Designing an antibody Fv against an anaerobic benzoate catabolism transcriptional regulator

The target, from Phycisphaerae bacterium RAS1: MAKKLPELQRDFGRRIRELRLRAGLTQKQLGDRCGKRYSMQRIGQVERGLTNCTLETITSLARGLRCEPIELFLFETTRSIGGVSLSDARLSDLWRALSEEKKQKLLRVLGELM

The starting Fv, numbered sequentially along each chain: VH: EVQLQESGAELMKPGASVKISCKATGYISGFSYLEWIKQRPGHSLEWIGEIDLLFGQTYYNEKVKGKVTFTADASSNTAYMQLSSLTSEDSAVYYCARLHYAIDYWGQGTTLTVSS VL: DIELTQSPATLSVTPGDSVSLSCRASQSVLRFLHWYQQKSHESPRLLIKYATTLESGIPSRFSGSGSGTDFTLSINSVETEDFGVYFCQQDLSDLFTFGGGTKLDIK

Co-folded model of the target and the binder:
């Protein structure tokens, strides 16, 4: 494996924190914007990489941030995911080319690896 | 280069139902959120609700619950809004629009006229 | 509901004038306040997102300021294509709301 599961959870948490801070949201405010209304503590645990993220959690966070779920995976370290170097533009192009079924499968796999 | 193309104008009688479509061309994601917005003549914009095109999750303004139903056909990148039990208060232009951080692309609008 | 109050309702100006349009929220929306332009017989167009961020392709004569409850859209040296109606909109909450609009008319 290129990365251990805890390291992937930490990278995801840092990305969520980055996006939240860019939006100017507190953890409580982000939690309130998620469709299921997550607590401040739940958001804090996600950002510290302390929880596994289900597909439902991934989509709820994307909704709270008003962005597409795939943007949650544009880590600072994403240049070497699975040994393949990716940029934001290349990842967006790949995402755009996928069928809806494959998009769902990709997000499910990413959620399971978390 | 996203474009949202809505169905044509509708002339309807009170009590009928209508289904307005919104087709995304050049659309880059099946997860994108589509907003539906109403504008009566000489009035401001009123948010009706949102659909998640990939999973079909819907969110409605409480003021329109029971009036409006959102659906989507992901294979054709088309969203639908059905309005039921039409009254003259439903006469308006209806927009579909993409949400990505803000509402950044708008359809051309569908004019609905409800008259006796 | 978060109510947005825009003022003035109508503003008549000559091309070349500079103007400021006001949007006041009934409670803080932080910086989650966006501005749209709607010309006659057209769909709205996003101008400013997050109170201050100019959308790509929008002329630099447009600018936004404010946070919390008081927001301003400024147009420096109005051009003839700028006439129309301007709306503010908030999405801090899941219930999106729009202001009543400010009509910018030629004098």
């Amino acid at each position: 494996m290129a990365k251990k599961l805890p390291e992937l959870q930490r990278d995801f948490g840092r990305r969520i924190r980055e996006l939240r801070l860019r939006a100017g949201l507190t953890q409580k405010q982000l939690g309130d914007r998620c469709g299921k209304r997550y607590s401040m503590q739940r958001i804090g645990q996600v950002e510290r990489g302390l929880t596994n993220c289900t597909l439902e959690t991934i989509t709820s966070l994307a909704r709270g941030l008003r962005c597409e779920p795939i943007e949650l995976f544009l880590f600072e370290t994403t240049r070497s995911i699975g040994g393949v170097s990716l940029s934001d533009a290349r990842l967006s192009d790949l995402w755009r080319a996928l069928s809806e079924e494959k998009k769902q499968k990709l997000l499910r796999v990413l959620g399971e690896l978390m | 280069e996203v474009q949202l193309q809505e169905s044509g104008a509708e002339l309807m009688k009170p009590g009928a139902s209508v289904k307005i479509s919104c087709k995304a061309t050049g659309y880059i994601s099946g997860f994108s959120y589509l907003e539906w917005i109403k504008q009566r003549p000489g009035h401001s914009l009123e948010w009706i609700g949102e659909i998640d095109l990939l999973f079909g999750q819907t969110y409605y303004n409480e003021k329109v619950k029971g009036k409006v139903t959102f659906t989507a056909d992901a294979s054709s990148n088309t969203a639908y809004m059905q309005l039921s039990s039409l009254t003259s208060e439903d006469s308006a232009v209806y927009y579909c629009a993409r949400l990505h951080y803000a509402i950044d692309y708008w359809g051309q609008g569908t004019t609905l006229t409800v008259s006796s | 509901d978060i109510e947005l109050t825009q003022s003035p309702a109508t503003l008549s100006v000559t091309p070349g004038d500079s103007v400021s349009l006001s949007c006041r929220a009934s409670q803080s929306v932080l910086r989650f306040l966006h501005w749209y332009q709607q010309k006659s017989h057209e769909s709205p167009r996003l101008l400013i997102k997050y109170a201050t961020t100019l959308e790509s392709g929008i002329p630099s004569r447009f600018s936004g300021s404010g946070s919390g409850t008081d927001f301003t859209l400024s147009i420096n040296s109005v051009e003839t294509e700028d006439f129309g109606v301007y709306f503010c909109q908030q999405d801090l909450s899941d219930l999106f709301t729009f202001g009543g609009g400010t009509k910018l008319d030629i004098k």

Every structure and outcome here is a computed prediction, with no experimental confirmation.

Step 1. With heavy-chain Q57R + heavy-chain Y101R + light-chain R31K, predicted binding ends up about as before. Heavy-chain R57 adds hydrogen bonds to target T59 and S60 but sits near the like charge of target R37. Heavy-chain R101 trades ring packing for a salt bridge to target E71, and light-chain K31 trades a hydrogen bond to target R22's backbone for contact with A23. Gains and losses may cancel, and the start remains the working design.

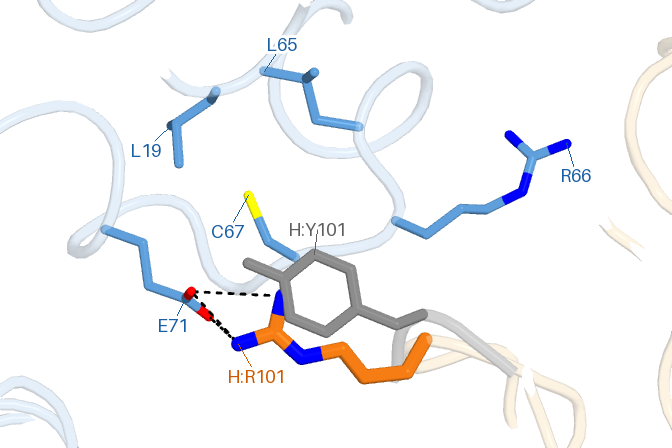
Heavy-chain Y101R near target R66, C67 and E71, with the old side chain gray, the new one orange and target residues blue. Each close-up shows one of several predicted models, with close polar atoms joined by dashes; the text follows the consensus of the predictions, so the two can differ.

Step 2. If tested, heavy-chain Y33F is expected to come out far ahead of the working design. This CDR-H1 ring keeps its packing on target R63 and adds A62. Heavy-chain S32 gains a backbone hydrogen bond to target E68, and heavy-chain L54 reaches target W95 and K103. In this pose, shedding the hydroxyl probably lets the ring and nearby loops seat better. The mutation is carried forward.

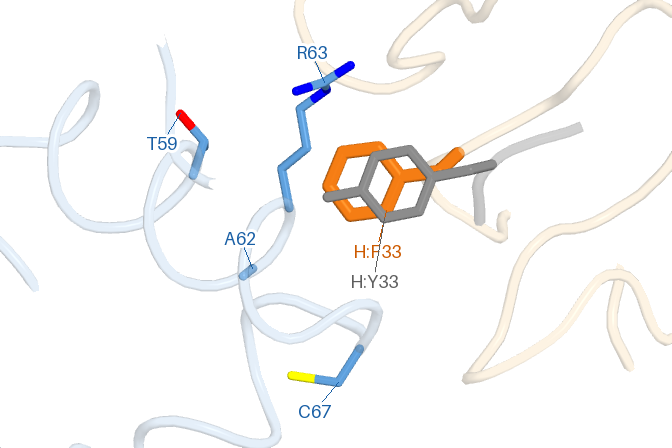
Heavy-chain Y33F with target T59, A62, R63 and C67.

Step 3. The heavy-chain Q57R variant's predicted engagement with the target stays roughly steady. The CDR-H2 glutamine has no lasting contact, whereas arginine forms a salt bridge with target E56 and a hydrogen bond to S60. But the pose shifts, and heavy-chain S32 and F33 give up target E68 and A62, respectively. The new contacts seem only to replace the old, and the mutation is dropped.

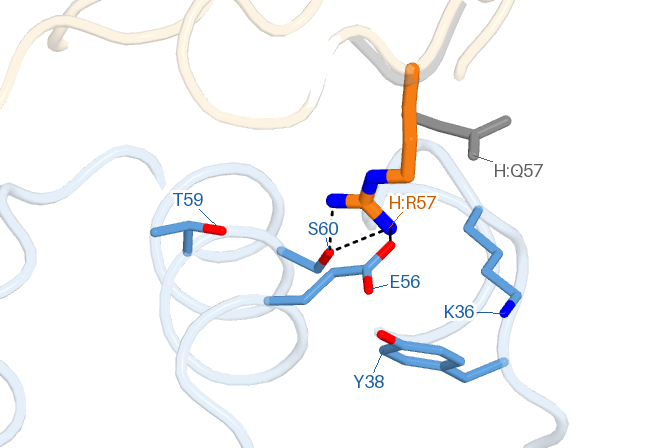
Heavy-chain Q57R near target E56, T59 and S60, with the old binder laid onto the new pose.

Step 4. Next comes heavy-chain L99W + light-chain F32Y + light-chain D94E, and predicted binding worsens sharply. Beforehand, heavy-chain L99 rests on target R66, light-chain F32 on target A23, L25 and R33, and light-chain D94 pairs with target R63. The variant cannot be placed reliably. All three side chains grow, so crowding is plausible, but none can be singled out.

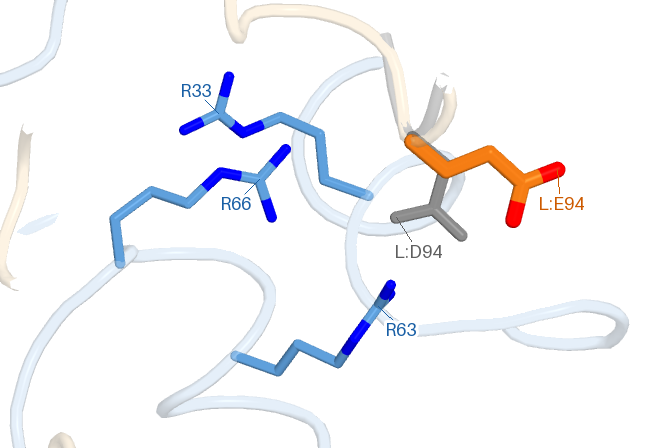
Light-chain D94E near target R33, R63 and R66, with the variant laid onto the earlier pose.

Step 5. Light-chain L92P signals a possible loss of affinity in the model. The backbone of this CDR-L3 leucine hydrogen-bonds to target R33, while proline only grazes Q29 and R33. Its ring may force a backbone shape unsuited to that bond. Heavy-chain L54 also loses several contacts, and leucine stays.

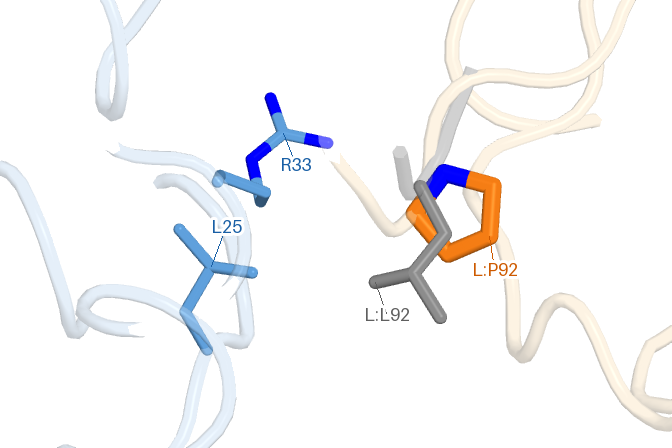
Light-chain L92P with target L25 and R33.

Step 6. Heavy-chain Y101R, now alone, weakens predicted affinity. The CDR-H3 tyrosine lies against target R66, C67 and E71 and hydrogen-bonds to E71. Arginine preserves the backbone bond with target R66 and forms a salt bridge to E71, but loses the packing. The charge pair apparently does not repay the ring here, although the step 1 combination tolerates the swap. Tyrosine stays.

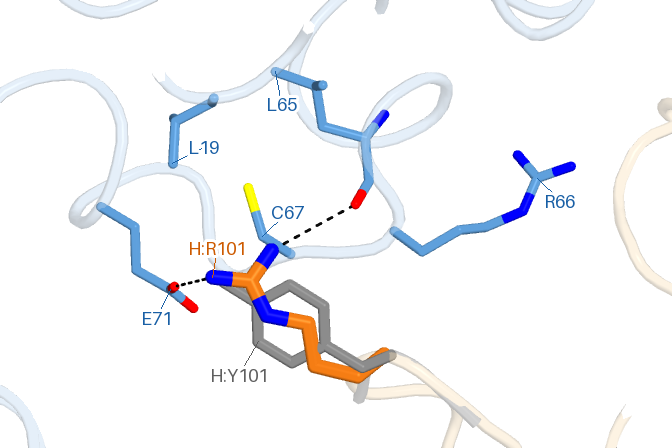
Heavy-chain Y101R with target L19, L65, R66, C67 and E71.

Step 7. As for heavy-chain G30A, the binder is predicted to bind far worse. The CDR-H1 glycine makes a backbone hydrogen bond to target K103, and with alanine no dependable pose emerges. The loop may need backbone angles that favor glycine, or may lack room for a methyl group. Glycine stays.

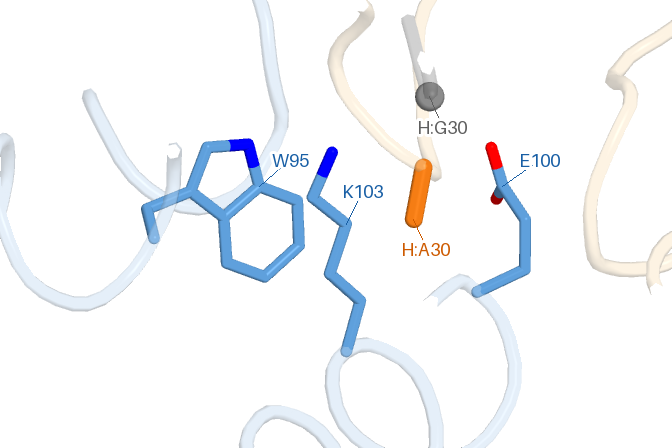
Heavy-chain G30A near target W95, E100 and K103, with the variant laid onto the earlier pose.

Step 8. Put to the test, light-chain D91N is expected to fall behind the working design. Asparagine retains this CDR-L3 position's backbone hydrogen bonds to target R33 and R66, but the salt bridge to R66 becomes simple packing. The side chains are nearly the same size, so the missing charge is the likely cause. Aspartate stays.

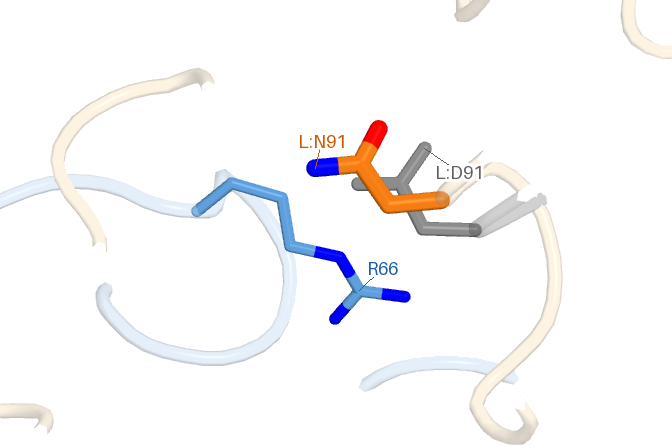
Light-chain D91N with target R66.

Step 9. For heavy-chain L54V + F55Y + Y59F, modelled engagement remains much the same. V54 keeps a backbone bond to target Q104 but exchanges packing on target W95, E100, K103 and Q104 for T59. Heavy-chain Y55 still covers target L55 and T59, and heavy-chain F59 still meets target R63. CDR-H2 seems to tolerate this conservative set, which is not adopted.

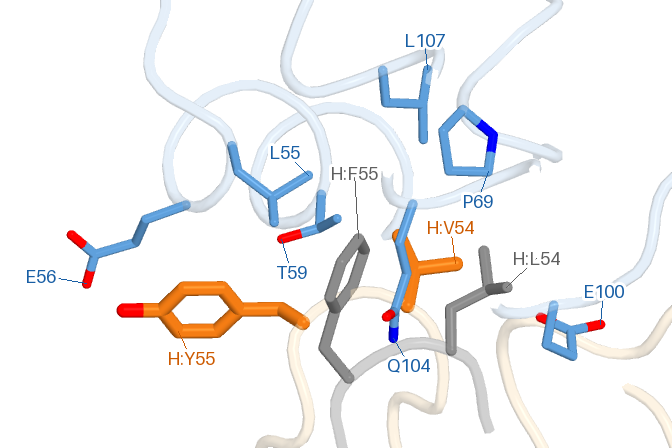
Heavy-chain L54V + F55Y among target L55, E56, T59, P69, E100, Q104 and L107.

Step 10. The next mutation is heavy-chain S32K, and computed binding worsens. The CDR-H1 serine hydrogen-bonds to target E68 through both backbone and side chain. Lysine gives this up to pair with target E100, bringing its charge close to target K103. Repulsion and the lost bonds probably outweigh the salt bridge, and serine stays.

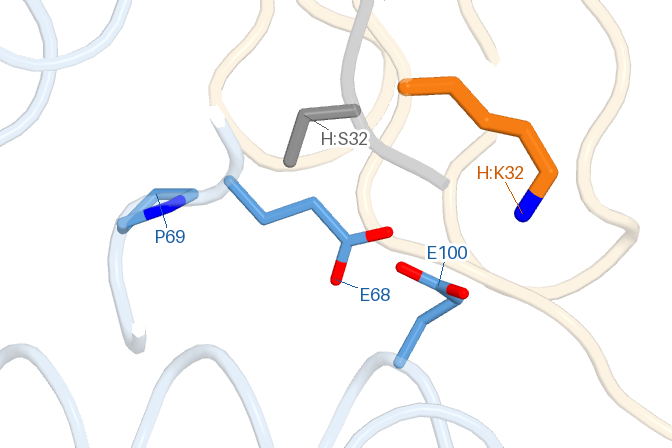
Heavy-chain S32K with target E68, P69 and E100.

Step 11. Heavy-chain F33L + light-chain L92N + light-chain F96W raises the prospect of a large predicted affinity loss. The original residues contact target A62 and R63, target R33, and target R66, respectively, and the variant finds no convincing pose. Losing one ring or enlarging another could spoil the fit, but the effects cannot be separated. The set is discarded.

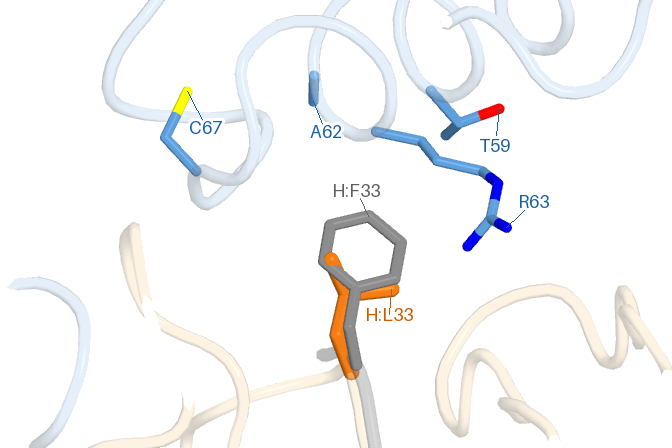
Heavy-chain F33L with target T59, A62, R63 and C67.

Step 12. Heavy-chain F33Y + heavy-chain H100G + light-chain D94Q improves predicted affinity, and the pose shifts. The restored tyrosine packs on target G35 and R63. Heavy-chain G100 gives up histidine's contacts with target C67 and E71, and light-chain Q94 loses the salt bridge to target R63. Meanwhile, heavy-chain S29 and F31 settle onto target E68, with F31 also reaching C67. The gain may come from this reseating, which would make the preference in step 2 specific to its setting. No single mutation earns the credit, and all three enter the working design.

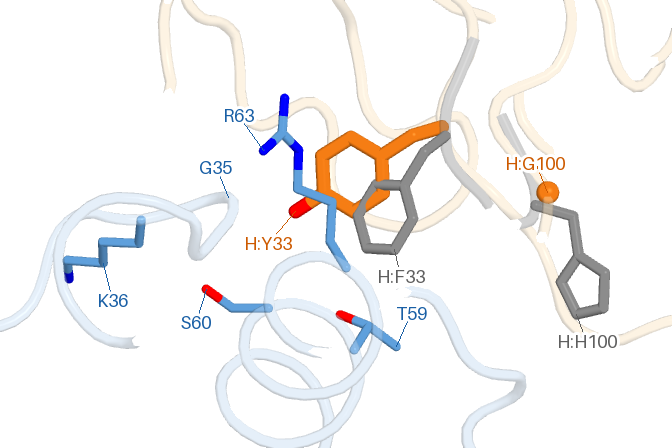
Heavy-chain F33Y + H100G near target G35, K36, T59, S60 and R63, with the old binder laid onto the new pose.

Step 13. With light-chain F32K, predicted binding ends up far worse. The CDR-L1 phenylalanine covers target A23, L25 and R33, and the lysine variant has no reliable placement. Lysine probably suits this patch poorly, offering less nonpolar surface and a positive charge beside an arginine. Phenylalanine stays.

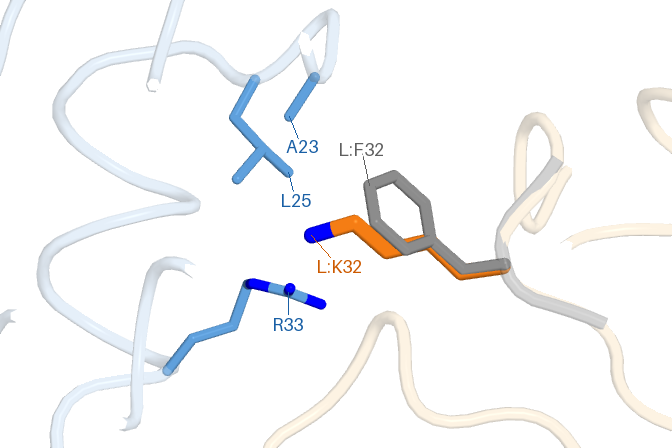
Light-chain F32K near target A23, L25 and R33, with the variant laid onto the earlier pose.

Step 14. Heavy-chain D52E is expected to come out level with the working design. Both acids only brush target T59, so the extra length in CDR-H2 seems to matter little. Light-chain Q94 gains a hydrogen bond to target C34's backbone without evident benefit, and the mutation is dropped.

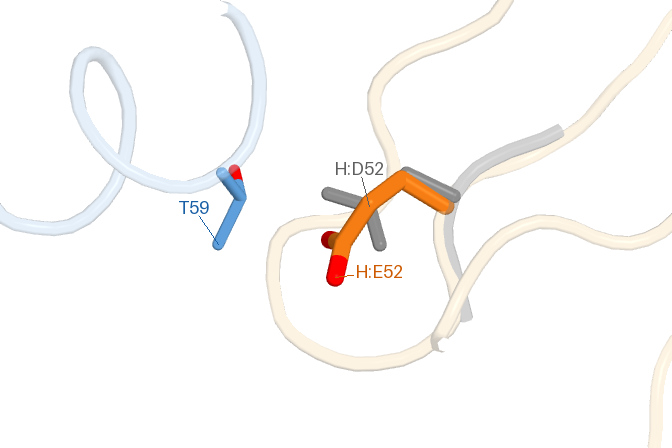
Heavy-chain D52E with target T59.

Step 15. With heavy-chain G26Q + heavy-chain Y27L + light-chain L30D, modelled engagement fades greatly. Heavy-chain position 26 has no stable contact either way, heavy-chain L27 loses tyrosine's packing on target E100, and light-chain D30 remains peripheral. Light-chain F32 also loses target A23, and light-chain L92 its bond to target R33. New hydrogen bonds elsewhere apparently do not compensate. The cause cannot be assigned to one mutation, and the set is discarded.

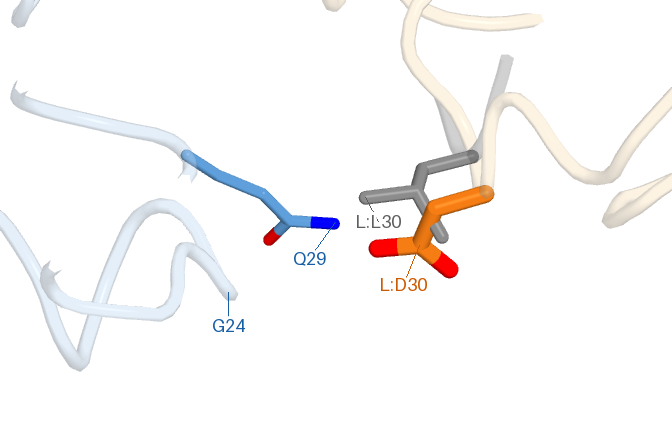
Light-chain L30D with target G24 and Q29.

The best design overall comes from step 12 and differs from the start only by heavy-chain H100G + light-chain D94Q. It is predicted to bind far better than the start, with moderate confidence in its interface.

Its sequence: VH: EVQLQESGAELMKPGASVKISCKATGYISGFSYLEWIKQRPGHSLEWIGEIDLLFGQTYYNEKVKGKVTFTADASSNTAYMQLSSLTSEDSAVYYCARLGYAIDYWGQGTTLTVSS VL: DIELTQSPATLSVTPGDSVSLSCRASQSVLRFLHWYQQKSHESPRLLIKYATTLESGIPSRFSGSGSGTDFTLSINSVETEDFGVYFCQQDLSQLFTFGGGTKLDIK

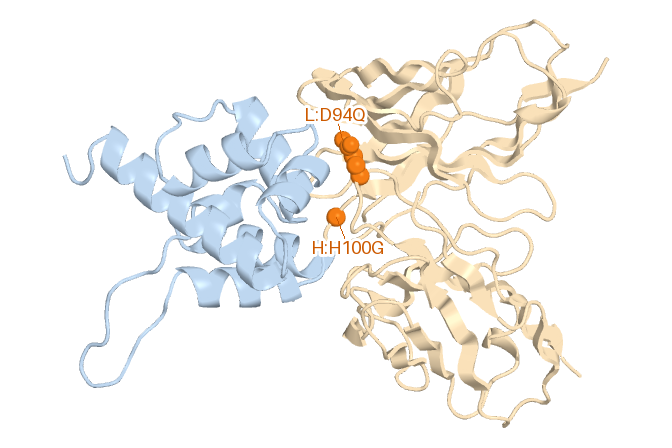
The final complex, with the target pale blue, the binder pale orange and side chains that differ from the start as orange spheres.

The predictions favor a binder built around target R63 and R66. Heavy-chain E50 and light-chain D91 supply their acidic partners, while heavy-chain L99 and light-chain F96 pack against both. Aromatic rings suit the surrounding surfaces: light-chain F32 on target A23, L25 and R33, heavy-chain Y101 on target R66, C67 and E71, and heavy-chain F55 on target L55 and T59. Heavy-chain position 33 takes phenylalanine or tyrosine, depending on its setting. CDR-H1 holds target E68 and E100, with glycine favored at heavy-chain position 30. Heavy-chain G100 and light-chain Q94 are supported only as a pair.

The predictions argue against proline at light-chain position 92, neutralizing light-chain D91, lysine at position 32 of either chain, and trading heavy-chain Y101 for arginine. A new salt bridge offers little when it costs existing packing or hydrogen bonds.